# Fitting an antibody to a HIT domain-containing protein

How can one binding surface serve oily side chains, exposed backbone and charges of both signs? This site on a HIT domain-containing protein from Actinomycetota offers them all close together, and any polar group that a binder buries needs a new partner to replace water.

The target sequence: MDCIFCKIAAGEIAAKTVAETAKTIAFWDISPQQPVHVLLVPKIHYENIAELSTGSPEHLVDLMQLGTKVAEELSTGSFRFTFNTGVEAGQSVFHVHGHITSTTPKA

The starting antibody Fv: VH: QVQLQESGPGLVKPSQTLSLTCSFSGFSLSEEYYAFGWIRQPSGKGLEWLAHIYDDGNKNYNPSLKSRLTISKDTSKNQVSLKITSVTAADTAVYFCAHGGYSPGILEYWGQGTLVTVSS VL: DIQMTQSTSSLSASVGDRVTITCRASQSIRKELNWYQQKPGKAVKLLIYYATRLYSGVPSRFSGSGSGTDYTLTISSLQQEDFATYFCQQTYDTPLTFGQGTKLEIK

Co-folded model of the target and the binder:
């Protein structure tokens, strides 16, 4: 797959990888917009969250579980978990990913 | 298979400007999500990060050298360049360019380096 | 600036040995630590990123560990091609900084 997030998930492109499971990889956004800004990316390629939720509920569940674990480890427990779908919503990579963002990082 | 090659003057006199160019293949500057960096290594010393430039044109410089450094890219030539003004003998080093595909500072591909000597 | 210290500048070993190289940061860098291999006349190679992640194409005898301020690169069974200089590097804060290097020499 000629997708940058597929390559990161396969270890072909290095990223600041916070956590990983058999189904999901979590890594810092290239340009963090808040003190905590981590991407949650399934290791299987779907374009967006709608496609993921119907195509592989198992990857969706794993992604959400890893995401909330990462949010608890990196923040005080207050965070947003956001999926942008489509260009008008700000999606620039068409491999589904969730954003964990928080203004309250752990010390 | 990204490959990088540094090109430089070899010898530069004190107070002049050092210009370096990194040419590369297996990658295009019209792509997204990359950073290129410049690192140097004086003889018998460790590596010192100088600067890097991102796909969107943003730049970061080593603060100790920022006033003398300019990093730039030329998409049409597929090249990244570094200039260092007002050089002294302390700028004598092997200069490397390096490529990171996503995360700033993780340098996945390096050139072989080019020696620059500052001498009168 | 974050100082990276490799307390051992040179290390002698034989093929087949288990080798460890250490790196200490002047403050916590939260696993934002990379390991590189440098040989004369050759391009520097990334080995380990984000403290523990093995880069694609790097032999599995290389591994990384550590957290906070203390990090270790391990070569489980030294091969002839592994005699080189090894550098750690932090990416937690600018300026990006490297350890002074540890030269691994044949006994």
């Amino acid at each position: 797959m000629d997708c940058i997030f597929c390559k990161i998930a396969a270890g072909e492109i290095a990223a600041k990888t916070v956590a990983e499971t058999a189904k999901t990889i979590a890594f810092w956004d290239i340009s963090p917009q808040q003190p905590v800004h981590v991407l949650l990316v399934p290791k299987i390629h779907y374009e967006n969250i709608a496609e993921l939720s119907t195509g592989s509920p198992e990857h969706l569940v794993d992604l959400m579980q890893l995401g909330t674990k990462v949010a608890e480890e990196l923040s005080t427990g207050s965070f947003r978990f956001t999926f942008n779908t489509g260009v008008e919503a700000g999606q620039s990579v068409f491999h589904v990913h969730g954003h964990i963002t928080s203004t309250t990082p752990k010390a | 298979q990204v490959q990088l090659q540094e090109s430089g003057p070899g010898l530069v006199k004190p107070s002049q400007t050092l210009s370096l160019t990194c040419s590369f293949s297996g990658f295009s500057l019209s792509e997204e999500y990359y950073a290129f960096g410049w690192i140097r290594q004086p003889s018998g010393k460790g590596l010192e990060w100088l600067a890097h430039i991102y796909d969107d044109g943003n730049k970061n410089y080593n603060p100790s050298l920022k006033s003398r450094l300019t990093i730039s890219k030329d998409t049409s030539k597929n090249q990244v360049s570094l200039k260092i003004t007002s050089v002294t003998a302390a700028d004598t080093a092997v200069y490397f360019c390096a490529h990171g595909g996503y995360s700033p500072g993780i340098l996945e591909y390096w050139g072989q380096g080019t020696l620059v000597t500052v001498s009168s | 600036d974050i100082q990276m210290t490799q307390s051992t500048s040179s290390l002698s070993a034989s093929v087949g040995d288990r080798v460890t190289i250490t790196c200490r940061a002047s403050q916590s860098i939260r696993k934002e630590l990379n390991w590189y291999q440098q040989k004369p006349g050759k391009a520097v190679k990334l080995l380990i990123y984000y403290a523990t992640r093995l880069y694609s194409g790097v032999p599995s005898r290389f591994s990384g560990s550590g957290s906070g301020t203390d990090y270790t690169l391990t070569i489980s069974s030294l091969q002839q091609e592994d005699f080189a200089t090894y550098f750690c590097q932090q990416t937690y804060d600018t300026p990006l900084t490297f350890g002074q290097g540890t030269k691994l020499e044949i006994k």

Every structure and outcome here is computed, with nothing measured in the laboratory. Numbering is sequential along each chain, and antibody residues are marked heavy or light.

At the start, heavy Y102 lies against target I4, F5, I8, F27 and I30, while heavy Y33 covers target I4, I30 and V93. Both chains meet the target loop from I13 to T17. Light E32 forms a salt bridge with target K16, as does light R53 with target E20.

Each step mutates the reference, the best design so far, and only improvements are carried forward.

## 1. Heavy position 103

Were the binder to carry S to Q at heavy position 103, how would it fare? Likely far worse than the reference.

The serine touches target A15 and K16 and hydrogen-bonds to the latter's backbone. With glutamine, no reliable complex emerges, perhaps because a longer side chain cannot fit so near the backbone.

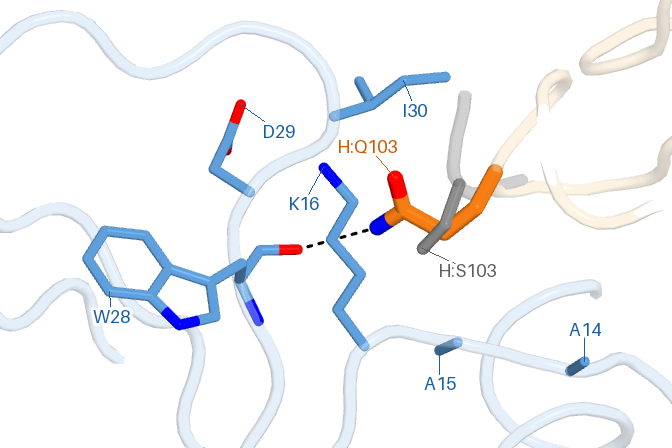
S to Q at heavy position 103, old side chain in gray and new in orange, with target residues including A15 and K16 in blue. Throughout, dashed lines are the polar contacts of just the one model drawn; only those that persist from model to model count as bonds in the text.

## 2. Heavy position 102, light positions 30 and 55

Would Y to F at heavy position 102, R to Q at light position 30 and Y to W at light position 55 improve our hit? No, a large setback is predicted.

In the reference, heavy Y102 fills the hydrophobic patch and hydrogen-bonds to the backbone of target I30, light Y55 touches target A14, and light R30 has no lasting partner. The variant cannot be placed with confidence. Losing the tyrosine hydroxyl could matter, but the mutations cannot be judged separately.

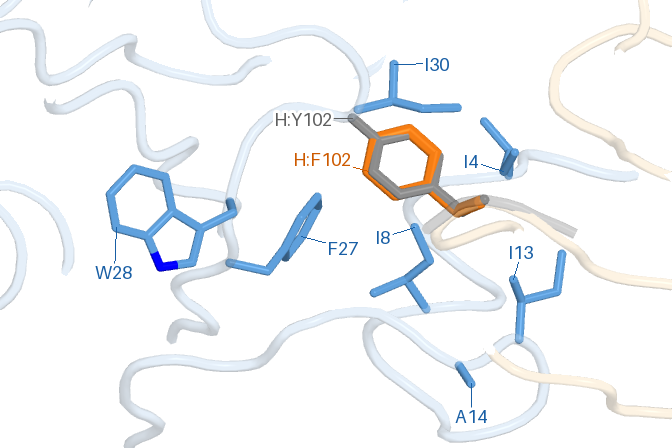
Y to F at heavy position 102, with target I4, I8, F27 and I30.

## 3. Heavy positions 33 and 108, light position 49

Compare the reference with a variant carrying Y to V at heavy position 33, E to A at heavy position 108 and Y to R at light position 49: which is predicted to bind more tightly? The reference, by far.

Heavy Y33 hydrogen-bonds to target S92, heavy E108 bonds to the backbone of target A14, and light Y49 covers target A14 and A15. Replacing them together leaves no dependable binding mode and no single culprit.

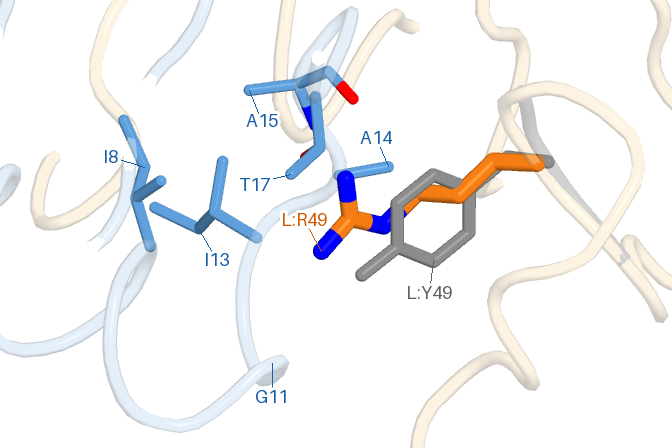
Y to R at light position 49, overlaid on the earlier pose, with target A14, A15 and T17.

## 4. Heavy position 102

How would the binder fare with Y to I at heavy position 102? Probably much worse than the reference.

The tyrosine spans target I4, F5, I8, F27 and I30, whereas the isoleucine variant finds no convincing placement. Hydrophobicity alone seems insufficient: isoleucine lacks both the ring's reach and its hydroxyl.

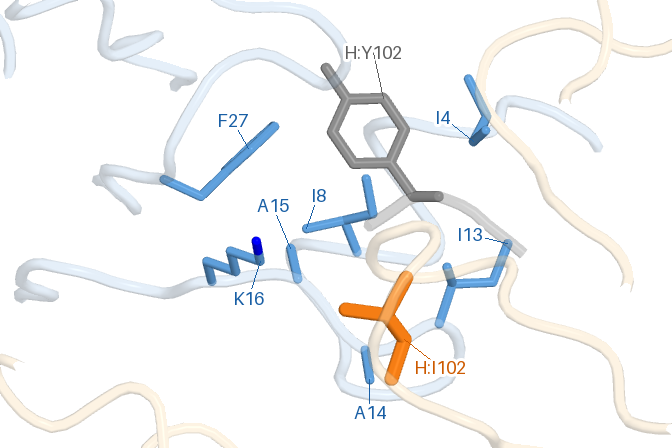
Y to I at heavy position 102, overlaid on the earlier pose, with target I4, I8 and F27.

## 5. Heavy position 31

Would E to D at heavy position 31 improve our hit? Yes, an improvement is predicted, and the mutation joins the reference.

The side chain shortens and keeps its charge. Neither version consistently touches the target, so contacts do not explain the gain.

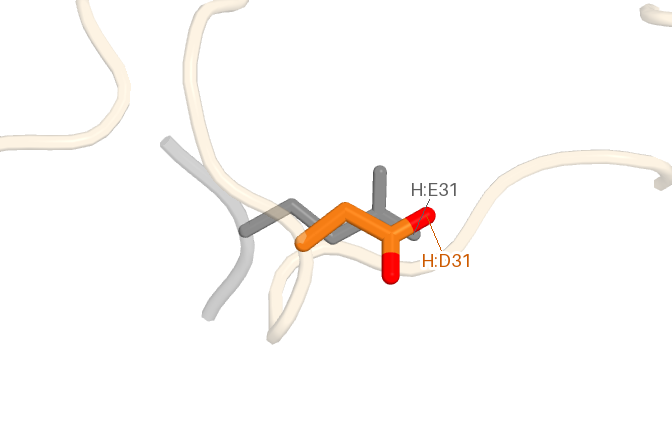
E to D at heavy position 31, with no target residue near enough to draw.

## 6. Light position 49

Compare Y to P at light position 49 with the reference: which binds more tightly? The reference is expected to.

Proline keeps target A14 but loses A15. Heavy I106 also leaves target A15, and heavy S103 loses its bond to the backbone of target K16. The tyrosine may help seat this whole loop.

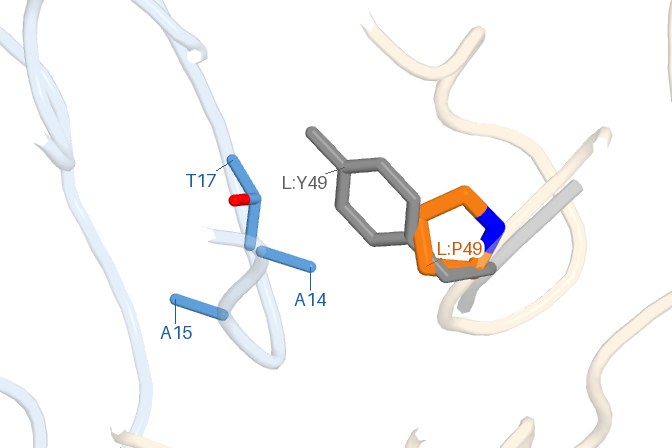
Y to P at light position 49, with target A14, A15 and T17.

## 7. Heavy position 101

Were the binder to carry G to L at heavy position 101, how would it fare? Likely worse than the reference.

Glycine only grazes target I4 and I13, while leucine rests against I13. The added packing leaves the decline unexplained.

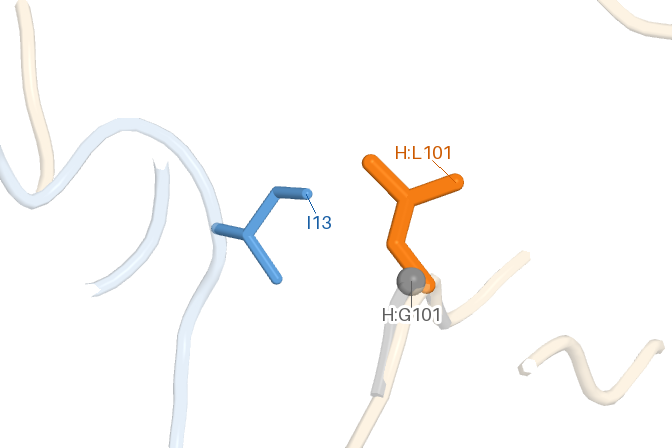
G to L at heavy position 101, with target I13.

## 8. Light position 93

Would D to E at light position 93 improve our hit? No, it looks like a lateral change.

Neither acid holds on to the target. The backbone of heavy P104 gains a hydrogen bond to target K16, without evident benefit.

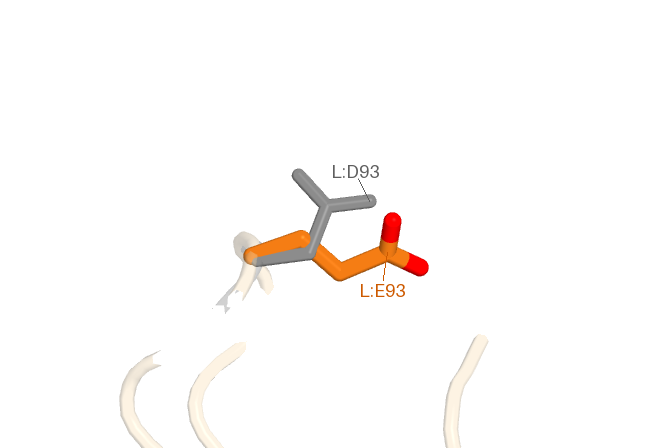
D to E at light position 93, with no target residue in drawing range.

## 9. Light position 53

Compare R to L at light position 53 with the reference: which is predicted to bind more tightly? The reference, by a wide margin.

Leucine still touches target T17 but cannot replace the salt bridge to target E20, and heavy I106 loses target A15. The charge pairing is probably what makes arginine valuable.

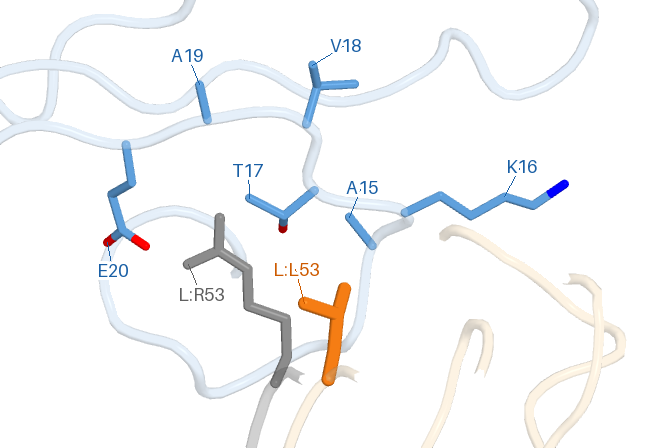
R to L at light position 53, with target T17 and E20.

## 10. Heavy position 103, light positions 49 and 91

How would the binder fare with S to M at heavy position 103, Y to K at light position 49 and T to I at light position 91? Likely far worse than the reference.

The original residues all border target A14 to K16, light T91 only faintly. The variant gives no trustworthy complex. Crowding at heavy position 103 would agree with step 1, but the other mutations may contribute.

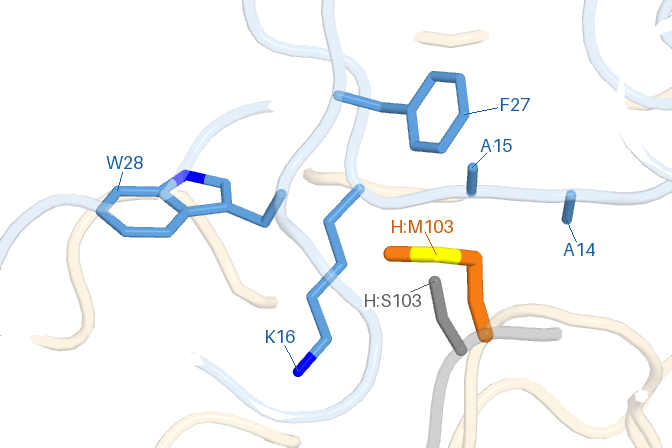
S to M at heavy position 103, overlaid on the earlier pose, with target A14, A15 and K16.

## 11. Heavy position 104

Would P to M at heavy position 104 improve our hit? No, a setback is expected.

Proline rests on target I30, whereas methionine merely brushes target K16. Proline's rigid ring may also help shape the binding loop.

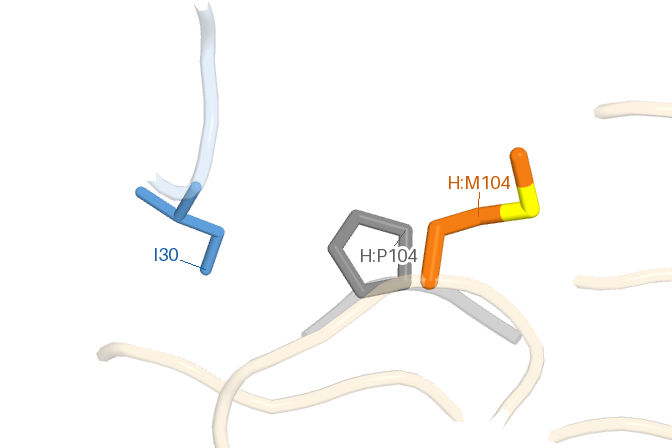
P to M at heavy position 104, with target I30.

## 12. Heavy position 54

Compare Y to T at heavy position 54 with the reference: which is predicted to bind more tightly? The variant, which becomes the reference.

Neither residue makes lasting contact with the target, so the interface offers no direct explanation.

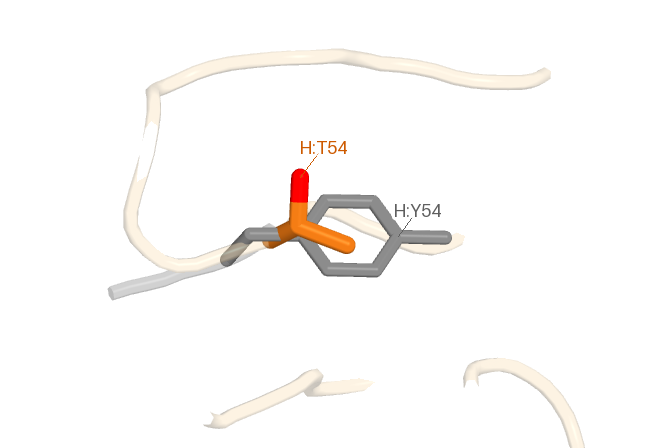
Y to T at heavy position 54, with no target residue close enough to show.

## 13. Heavy position 33, light positions 32 and 96

Were the binder to carry Y to F at heavy position 33, E to Q at light position 32 and L to A at light position 96, how would it fare? Likely on par with the reference.

Heavy F33 keeps target I4 and V93 but loses I30 and the bond to S92. Light Q32 trades the salt bridge with target K16 for a hydrogen bond to the backbone of target T17. Light position 96 stays out of contact. Elsewhere, heavy D56 gains a bond to target S31 and light Y50 leaves target K16, among other shifts that may cancel out.

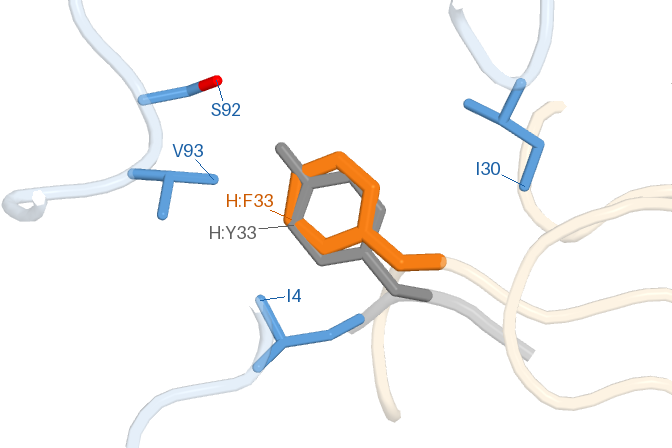
Y to F at heavy position 33, with target I4, I30, S92 and V93.

## 14. Light position 49

Would Y to K at light position 49, on its own, improve our hit? No, the prediction is a severe setback.

Tyrosine covers target A14 and A15, and with lysine the binder's placement becomes uncertain. Those small nonpolar side chains probably suit a ring better than a charge.

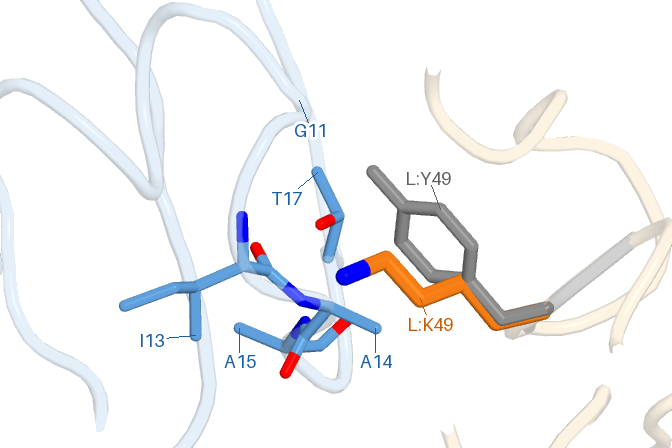
Y to K at light position 49, overlaid on the earlier pose, with target A14 and A15.

## 15. Heavy positions 32 and 105, light position 32

Compare the reference with a variant carrying E to K at heavy position 32, G to T at heavy position 105 and E to N at light position 32: which is expected to bind more tightly? The variant, and all three mutations are kept.

Light N32 replaces the salt bridge to target K16 with a hydrogen bond. Heavy T105 newly skims that lysine, and heavy position 32 loses its faint touch on target S92. Heavy D56, Y102 and S103 gain target S31, D29 and A15 respectively, while some packing is lost, including heavy P104 on target I30. No single mutation can take the credit.

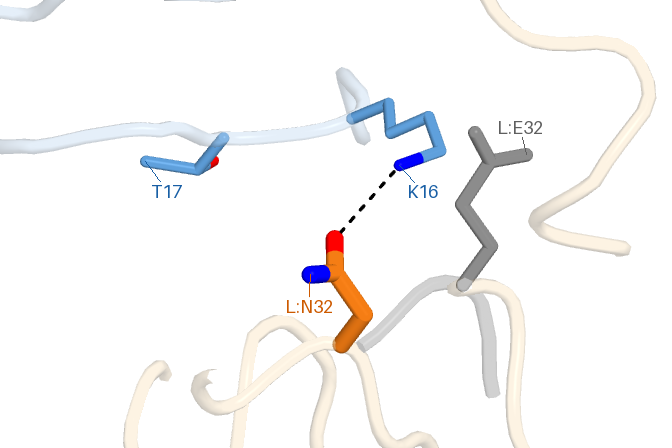
E to N at light position 32, with target K16 and T17.

## 16. Light position 91

How would the binder fare with T to D at light position 91? Likely better than the reference, which it replaces.

Both residues hydrogen-bond to target K16 through their own backbone, but aspartate also lies against it. A negative charge beside the lysine plausibly helps.

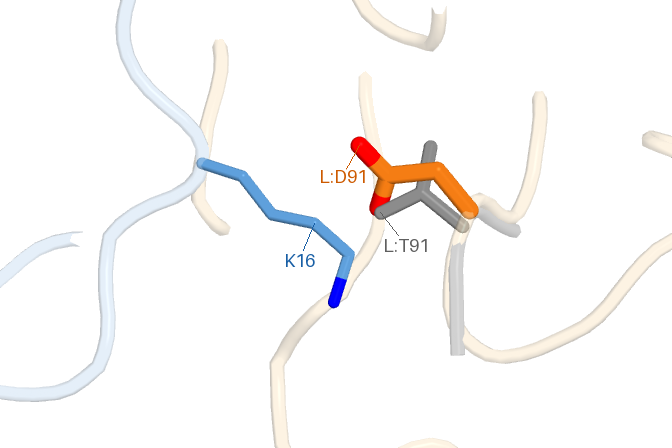
T to D at light position 91, with target K16.

## 17. Light position 49

Would Y to R at light position 49, on its own, improve our hit? No, a large setback is predicted.

Arginine keeps target A14 and adds hydrogen bonds to target T17 and the A15 backbone, and heavy Y102 gains contacts too. However, heavy Y33 leaves target I30, and light R53 loses its bonds to the backbone of target I8 and A9. The new bonds may not repay those losses and the cost of burying a charge.

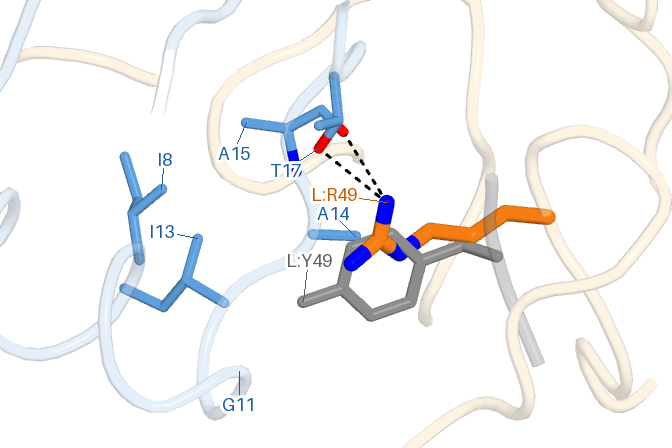
Y to R at light position 49, with target A14, A15 and T17.

## 18. Heavy position 101

Compare G to Y at heavy position 101 with the reference: which binds more tightly? Neither; they are predicted to be equivalent.

Tyrosine leans on target I13, which glycine only grazes, while light D91 loses its packing on target K16. Since this larger residue is tolerated, bulk alone cannot explain leucine's result in step 7.

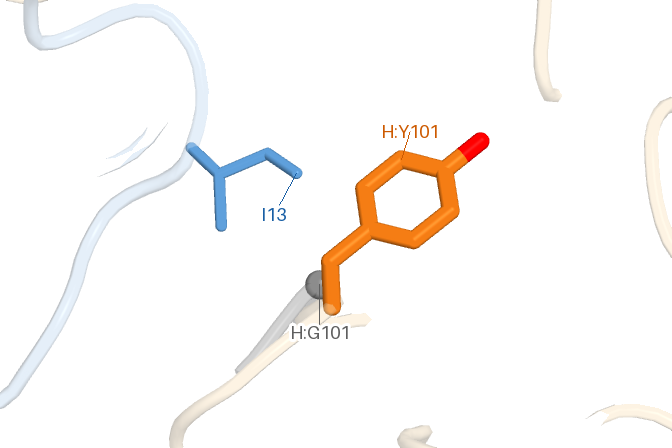
G to Y at heavy position 101, with target I13.

## What this target wants

The best design comes from step 16 and is predicted to be far better than the start, with a confidently modelled interface. It carries heavy D31, K32, T54 and T105, plus light N32 and D91.

Its sequence: VH: QVQLQESGPGLVKPSQTLSLTCSFSGFSLSDKYYAFGWIRQPSGKGLEWLAHITDDGNKNYNPSLKSRLTISKDTSKNQVSLKITSVTAADTAVYFCAHGGYSPTILEYWGQGTLVTVSS VL: DIQMTQSTSSLSASVGDRVTITCRASQSIRKNLNWYQQKPGKAVKLLIYYATRLYSGVPSRFSGSGSGTDYTLTISSLQQEDFATYFCQQDYDTPLTFGQGTKLEIK

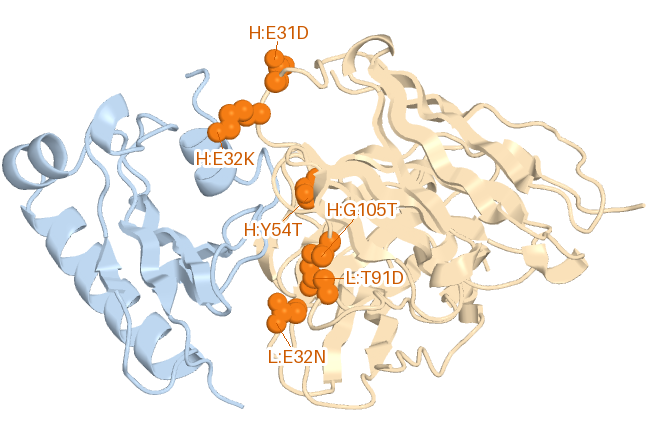
The final complex, with the target in pale blue, the binder in pale orange and side chains that differ from the start as orange spheres.

The predictions favor tyrosine at heavy position 102 on the hydrophobic patch, tyrosine at light position 49 over target A14, and arginine at light position 53 opposite target E20. They prefer a small serine at heavy position 103, followed by proline. Around target K16, they favor an acid at light position 91 and accept a neutral amide at light position 32. Heavy Y33 and E108 supply packing and hydrogen bonds, though neither is tested alone.

They argue against positive charge or proline at light position 49, aliphatic replacements for heavy Y102 or light R53, long side chains at heavy position 103, and leucine at heavy position 101. Extra contacts alone are a poor guide to predicted binding at this site.